The target is Mediator of RNA polymerase II transcription subunit 6, from Bilateria.

Target sequence: MAAVDIRDNLLGISWVDSSWIPILNSGSVLDYFSERSNPFYDRTCNNEVVKMQRLTLEHLNQMVGVEYILLHAQEPILFIIRKQQRQSPTQVIPLADYYIIAGVIYQAPDLGSVINSRVVSVLTFFKH

Starting binder sequence: SSMTKKEREEKKKELRELMLKSIDFFEGIIDKLINNDLSQETKEKLLKKAKKAYKKIVKMYKEVFGDDKELFELLHLVSELYIAIRNLVEQ

Predicted complex (target, then binder):
Amino acid sequence: MAAVDIRDNLLGISWVDSSWIPILNSGSVLDYFSERSNPFYDRTCNNEVVKMQRLTLEHLNQMVGVEYILLHAQEPILFIIRKQQRQSPTQVIPLADYYIIAGVIYQAPDLGSVINSRVVSVLTFFKH
Amino acid sequence: SSMTKKEREEKKKELRELMLKSIDFFEGIIDKLINNDLSQETKEKLLKKAKKAYKKIVKMYKEVFGDDKELFELLHLVSELYIAIRNLVEQ
């Protein structure tokens, strides 16, 4: 157990394995996300199938089912991973986005919640 | 080329100031994006400015990375604001 992680008190449910932090980059982050202890990873996803069959991630577009992709990165600190349902090589349904900030993984809040958190400055004003 | 303890503490102070400034800056950009009917070109220019500031934060955070609770809390906030700007521009 690491030292008390204040981020868990502020972010709701999050997950981190700090041993990965020095090696995170665009090439390693999906492997990090696939760690068994990560509660956001669906182990039945097609990424696991591709790994077991020693295929590349390009093969995901030939499969139907749940997959994870790297949407955005600002290495080595920020990564955004999308969970999506693939229907065909060109048709996907987004299911969820996950943020990784300095190794800490959590589910993306919806945009309205982030904007409302800024409006929380206004709500804090009401408390005074 | 390792940093001295003094140099590291000065970099942390510089980073803290940059993050606080960037939080104010990003909040201003979000206000513009929410409250105005901006062209996509203008929105992308605002995102480019935010990205430039955020890249500098990331670079500096790497240099002083450690178990600093305050710096991480600021990083978390500035990162979420940056992501919000991206989402508002790319919707």

All structures here are computer models, and the effect of each mutation on binding is likewise calculated rather than measured.

## Tyrosine 54 to leucine

What does Y54->L do in the binder's second helix? Predicted binding is greatly reduced. Y54 rests against Q74 and L78 on the target's strands, whereas the leucine variant cannot be placed reliably on the target. Leucine is shorter and lacks a flat ring, so it probably cannot span the same surface. The starting binder remains the parent sequence, the best design so far and the basis for the next variant.

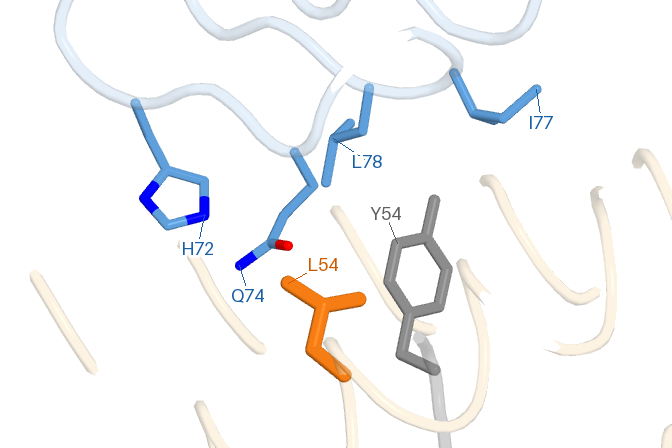
Y54->L near target H72, Q74, I77 and L78, with the old side chain gray, the new one orange and target residues blue. Only one of the repeated predictions is pictured each time, with dashes for its possible hydrogen bonds; the description keeps to bonds found in a majority of the models.

## Isoleucine 83 to methionine

How does I83->M fare in the binder's third helix? It is predicted to be damaging and is dropped. Both side chains lie against a hydrophobic patch formed by target L78, I80 and Y99. Since the partners are the same, the difference may lie in shape, with branched isoleucine fitting more snugly than flexible methionine.

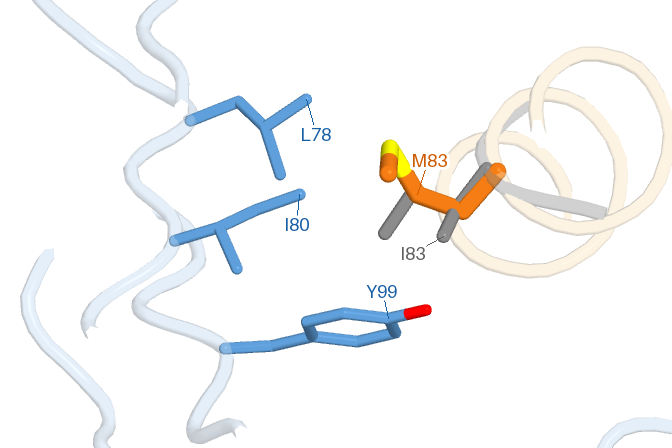
I83->M beside target L78, I80 and Y99.

## Tyrosine 82 to phenylalanine

What happens when Y82->F removes a hydroxyl from helix 3? Predicted binding is reduced, so the tyrosine stays. The ring still meets target L78, but binder L81 loses contact with target R118. The hydroxyl has no clear bonding partner in the parent sequence, so the contacts explain little of the loss.

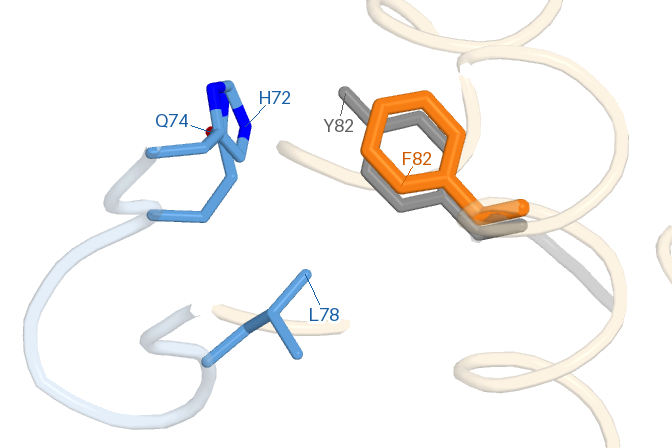
Y82->F with target H72, Q74 and L78.

## Arginine 86 to threonine

What is the effect of R86->T, late in helix 3? The mutation is predicted to be damaging and is discarded. Arginine lies against target H72, while threonine has no consistent partner. The smaller side chain probably falls short of the histidine ring.

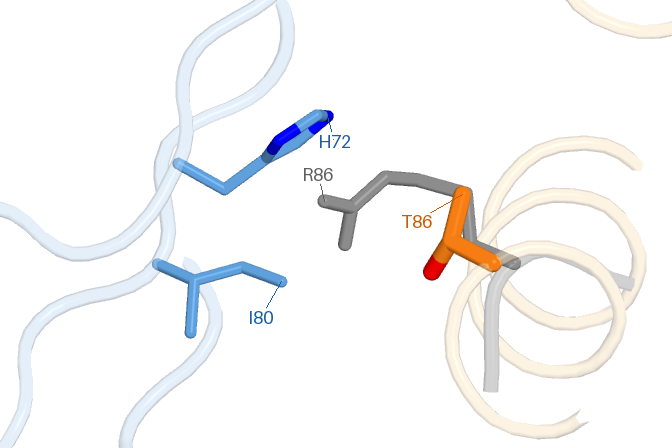
R86->T near target H72 and I80.

## Phenylalanine 72 to methionine

How does the binder respond to F72->M in helix 3? Its predicted binding is reduced, and F72 is retained. The phenylalanine sits against target R7, A102 and V104. With methionine, the binder adopts a different pose, in which this residue meets target Y106 instead. The broad, rigid ring may help fix the binder's orientation.

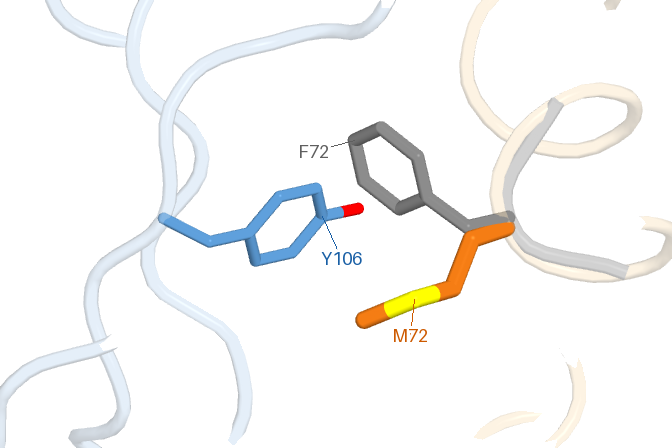
F72->M near target Y106, with the old binder laid onto the new pose.

## Lysine 51 to arginine

Where does K51->R, in helix 2, leave the binder? Predicted binding is unchanged, and the parent sequence stands. Either side chain only grazes target Q74. Exchanging one long, positive residue for another at the rim of the interface seems to matter little.

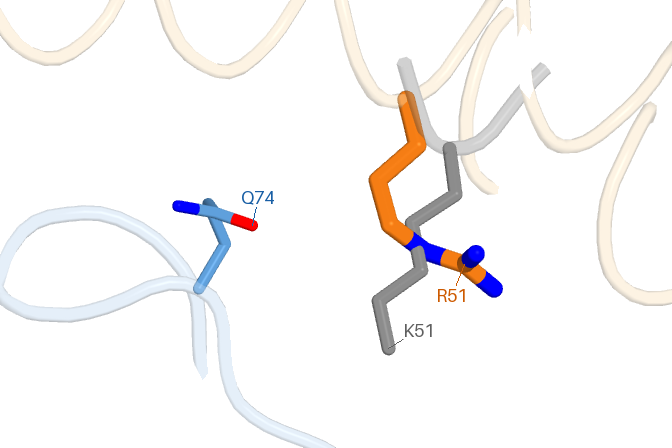
K51->R beside target Q74.

## Arginine 86 to lysine

What about R86->K in helix 3? It is predicted to be tolerated, but offers no gain and is not kept. Lysine preserves the contact with target H72, and binder L88 picks up target I115. Together with the threonine variant, this suggests that position 86 needs reach, perhaps with positive charge, more than it needs arginine specifically.

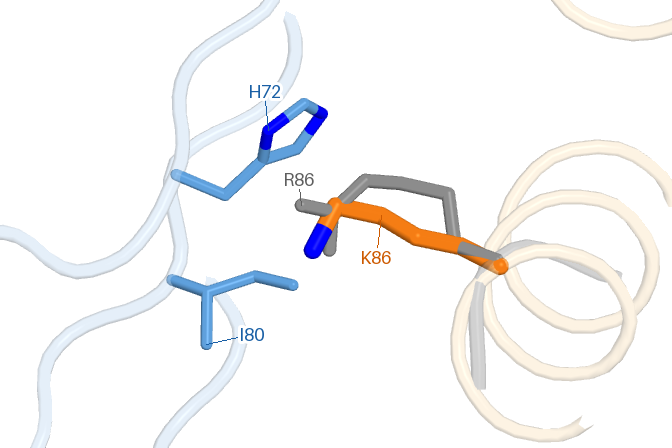
R86->K near target H72 and I80.

## Aspartate 31 to glutamate

What follows from D31->E in the binder's first helix? Predicted binding is unchanged, so D31 stays. Aspartate forms a salt bridge with R118 on a target helix, whereas the longer glutamate makes no lasting target contact. This particular bridge appears to contribute little, possibly because water competes for charges near the surface.

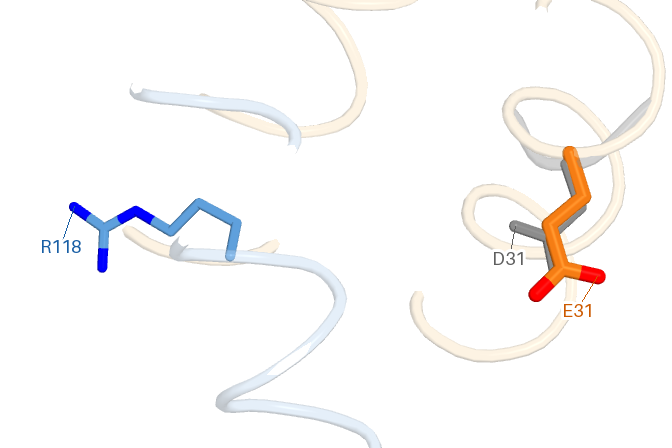
D31->E beside target R118.

## Lysine 62 to methionine

How does K62->M play out in helix 2? The mutation is predicted to be tolerated, without displacing the parent sequence. Lysine leans on P76 in a target loop, and methionine keeps that contact while also reaching target I77. The charge therefore looks dispensable, with lysine's hydrocarbon stem probably doing the packing.

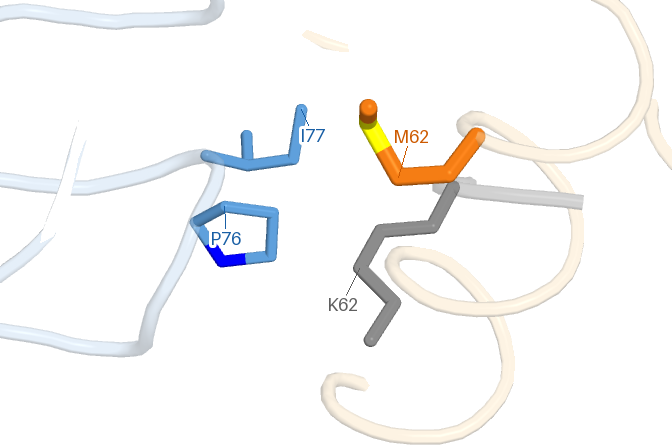
K62->M with target P76 and I77.

## Valine 58 to methionine

What does V58->M change in helix 2? It is predicted to be severely damaging and is set aside. Valine nestles against target Q74 and I77, but the methionine variant has no dependable modelled position on the target. The helix probably approaches too closely here to accommodate a longer side chain.

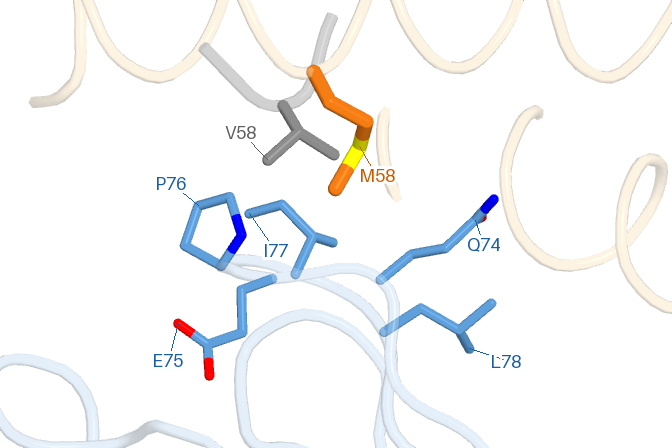
V58->M near target Q74, E75, P76, I77 and L78.

## Isoleucine 83 to glutamate

What comes of placing a charge in helix 3 with I83->E? Predicted binding is sharply reduced, and isoleucine is kept. The parent's contacts with target L78, I80 and Y99 give way to an uncertain binding arrangement. Burying a carboxylate on this hydrophobic patch would strip it of water with no countercharge in return, a likely reason it fares worse than methionine.

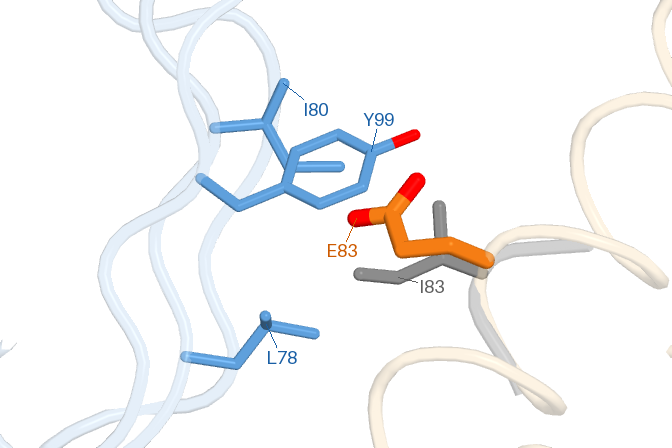
I83->E with target L78, I80 and Y99, the variant laid onto the earlier design's pose.

## Isoleucine 83 to tyrosine

And what does I83->Y do at the same position? Predicted binding is reduced, leaving the parent sequence in place. Tyrosine keeps target I80 and Y99, gives up L78, reaches A108 and forms a hydrogen bond with D97. Binder H76 gains target I101, but binder H76 and E80 both lose their hydrogen bonds to target Y106, and binder E27 parts from target R118. The bulky ring seems to shift the surrounding interface. All three substitutions point to a site suited to a compact, branched hydrophobic residue.

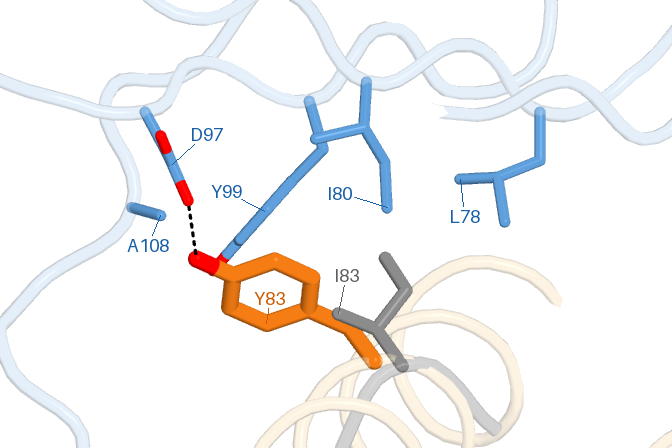
I83->Y among target L78, I80, D97, Y99 and A108.

## Lysine 62 to glutamine

What is the result of K62->Q in helix 2? It is predicted to be damaging and is not adopted. Glutamine still touches target P76, so the contacts offer no clear explanation. Loss of charge alone is an unlikely cause, since methionine is tolerated. A polar amide may simply suit the proline ring less well than a longer nonpolar stretch.

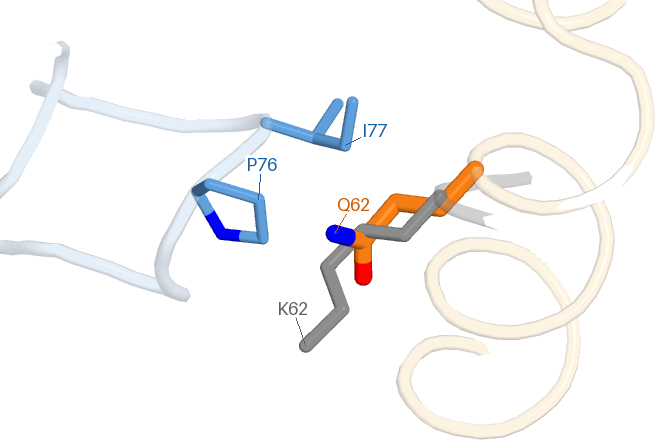
K62->Q with target P76 and I77.

## Isoleucine 30 to serine

How does I30->S affect helix 1's side of the interface? Predicted binding is reduced, and I30 remains. Isoleucine lies against target R118, while serine makes no regular target contact. Binder E27 and L81 also lose touch with R118, although binder E80 gains a salt bridge to it. Nonpolar packing around this arginine seems to be worth more than the new charge pair.

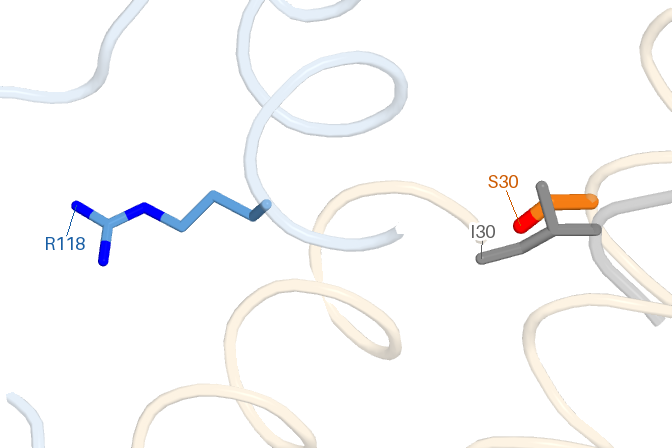
I30->S beside target R118.

## Phenylalanine 65 to tyrosine

What does F65->Y do in the loop between binder helices 2 and 3? Predicted binding is unchanged, and the mutation is not carried forward. Both rings rest on target I21. There appears to be room for a hydroxyl, but it finds no bonding partner on the target.

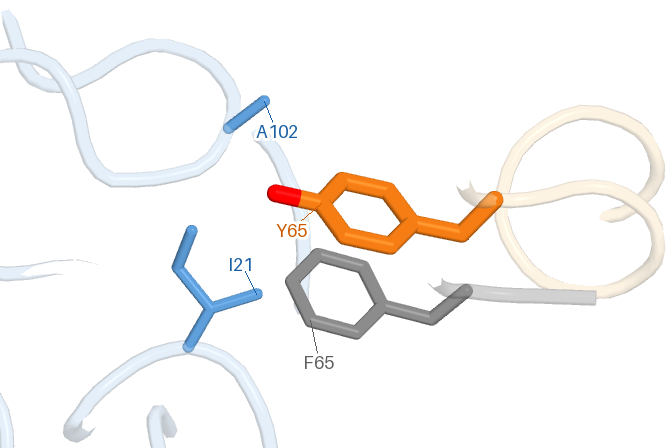
F65->Y near target I21 and A102.

## Histidine 76 to lysine

What happens with H76->K in helix 3? Predicted binding is improved, and this variant becomes the parent sequence. Histidine both packs against and hydrogen-bonds to target Y106, while lysine keeps only the packing. Elsewhere, binder A84 gains target I115, binder L81 loses target R118, and binder L88 loses target L111. These shifts do not readily explain the gain. Lysine's flexible stem may settle more easily against the tyrosine, and its charge may suit the nearby acidic D8 of the target.

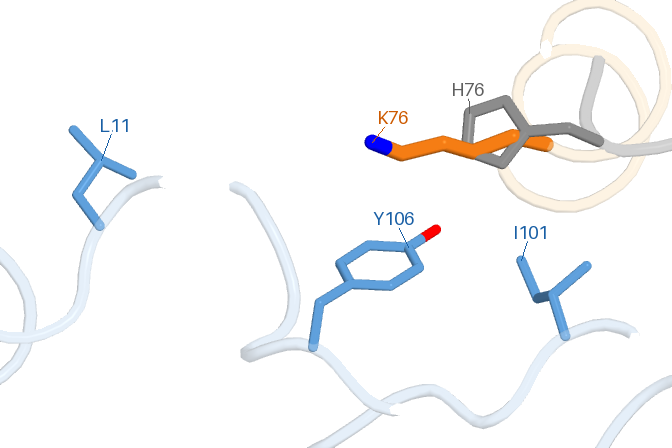
H76->K with target L11, I101 and Y106.

## Glutamate 80 to isoleucine

What does E80->I do in helix 3, with K76 already in place? It is predicted to be advantageous and is carried forward. Glutamate touches target Y99 and hydrogen-bonds to Y106, whereas isoleucine packs against L11 and V114 on the target's helices. Binder I34 gains contact with target I115, binder K76 reaches target L11, and binder Y82 forms a hydrogen bond with target H72, while binder A84 loses target I115. Replacing a charge with a nonpolar side chain in these largely hydrophobic surroundings probably repays the lost hydrogen bond to Y106.

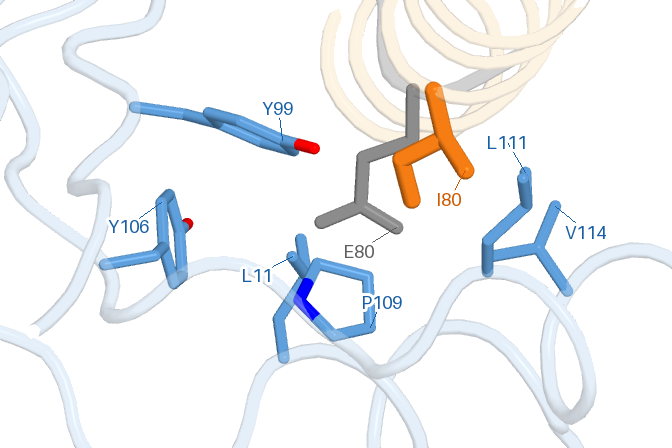
E80->I among target L11, Y99, Y106, P109, L111 and V114.

## What this target wants

The best design overall carries H76->K/E80->I. Its predicted binding is greatly improved over the starting binder, and its interface is modelled with confidence. In that model, binder K76 also forms a salt bridge with target D8.

Final binder sequence: SSMTKKEREEKKKELRELMLKSIDFFEGIIDKLINNDLSQETKEKLLKKAKKAYKKIVKMYKEVFGDDKELFELLKLVSILYIAIRNLVEQ

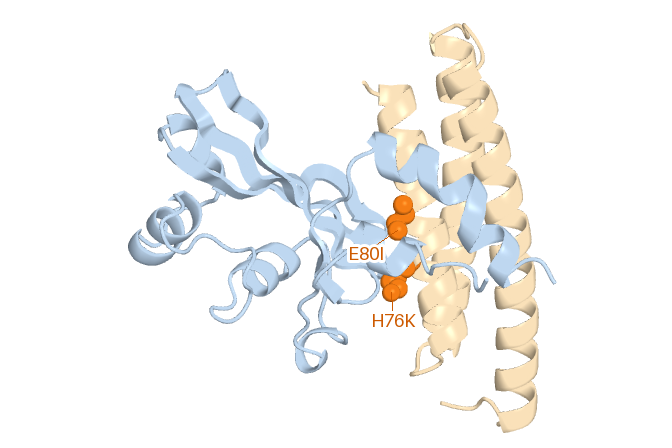
The whole final complex, with the target pale blue, the binder pale orange and the side chains changed by H76->K/E80->I as orange spheres.

The predictions favor a binder whose third helix lays well-fitted nonpolar side chains across the target's strands and neighboring helices. That means isoleucine at binder position 83 against target L78, I80 and Y99, and isoleucine at 80 against target L11 and V114. They also favor phenylalanine at 72 by target A102 and V104, lysine at 76 by target Y106 and D8, and tyrosine at 82 on target L78. Position 86 does best with a long, basic residue that reaches target H72.

On the binder's second helix, the large ring of Y54 and the small V58 appear essential for seating it on the target's Q74, I77 and L78. On the first helix, I30 provides nonpolar packing against target R118. Binder positions 31, 51 and 65 tolerate the conservative swaps tried, and 62 accepts lysine or methionine but is less suited to glutamine.

The changes most strongly disfavored are leucine in place of the ring at 54, a longer side chain at 58 and a negative charge at 83. Flexible or bulky replacements at 83, and short polar residues at 30 or 86, also reduce predicted binding. Across these variants, close-fitting hydrophobic contact appears to count for more than any single hydrogen bond or salt bridge.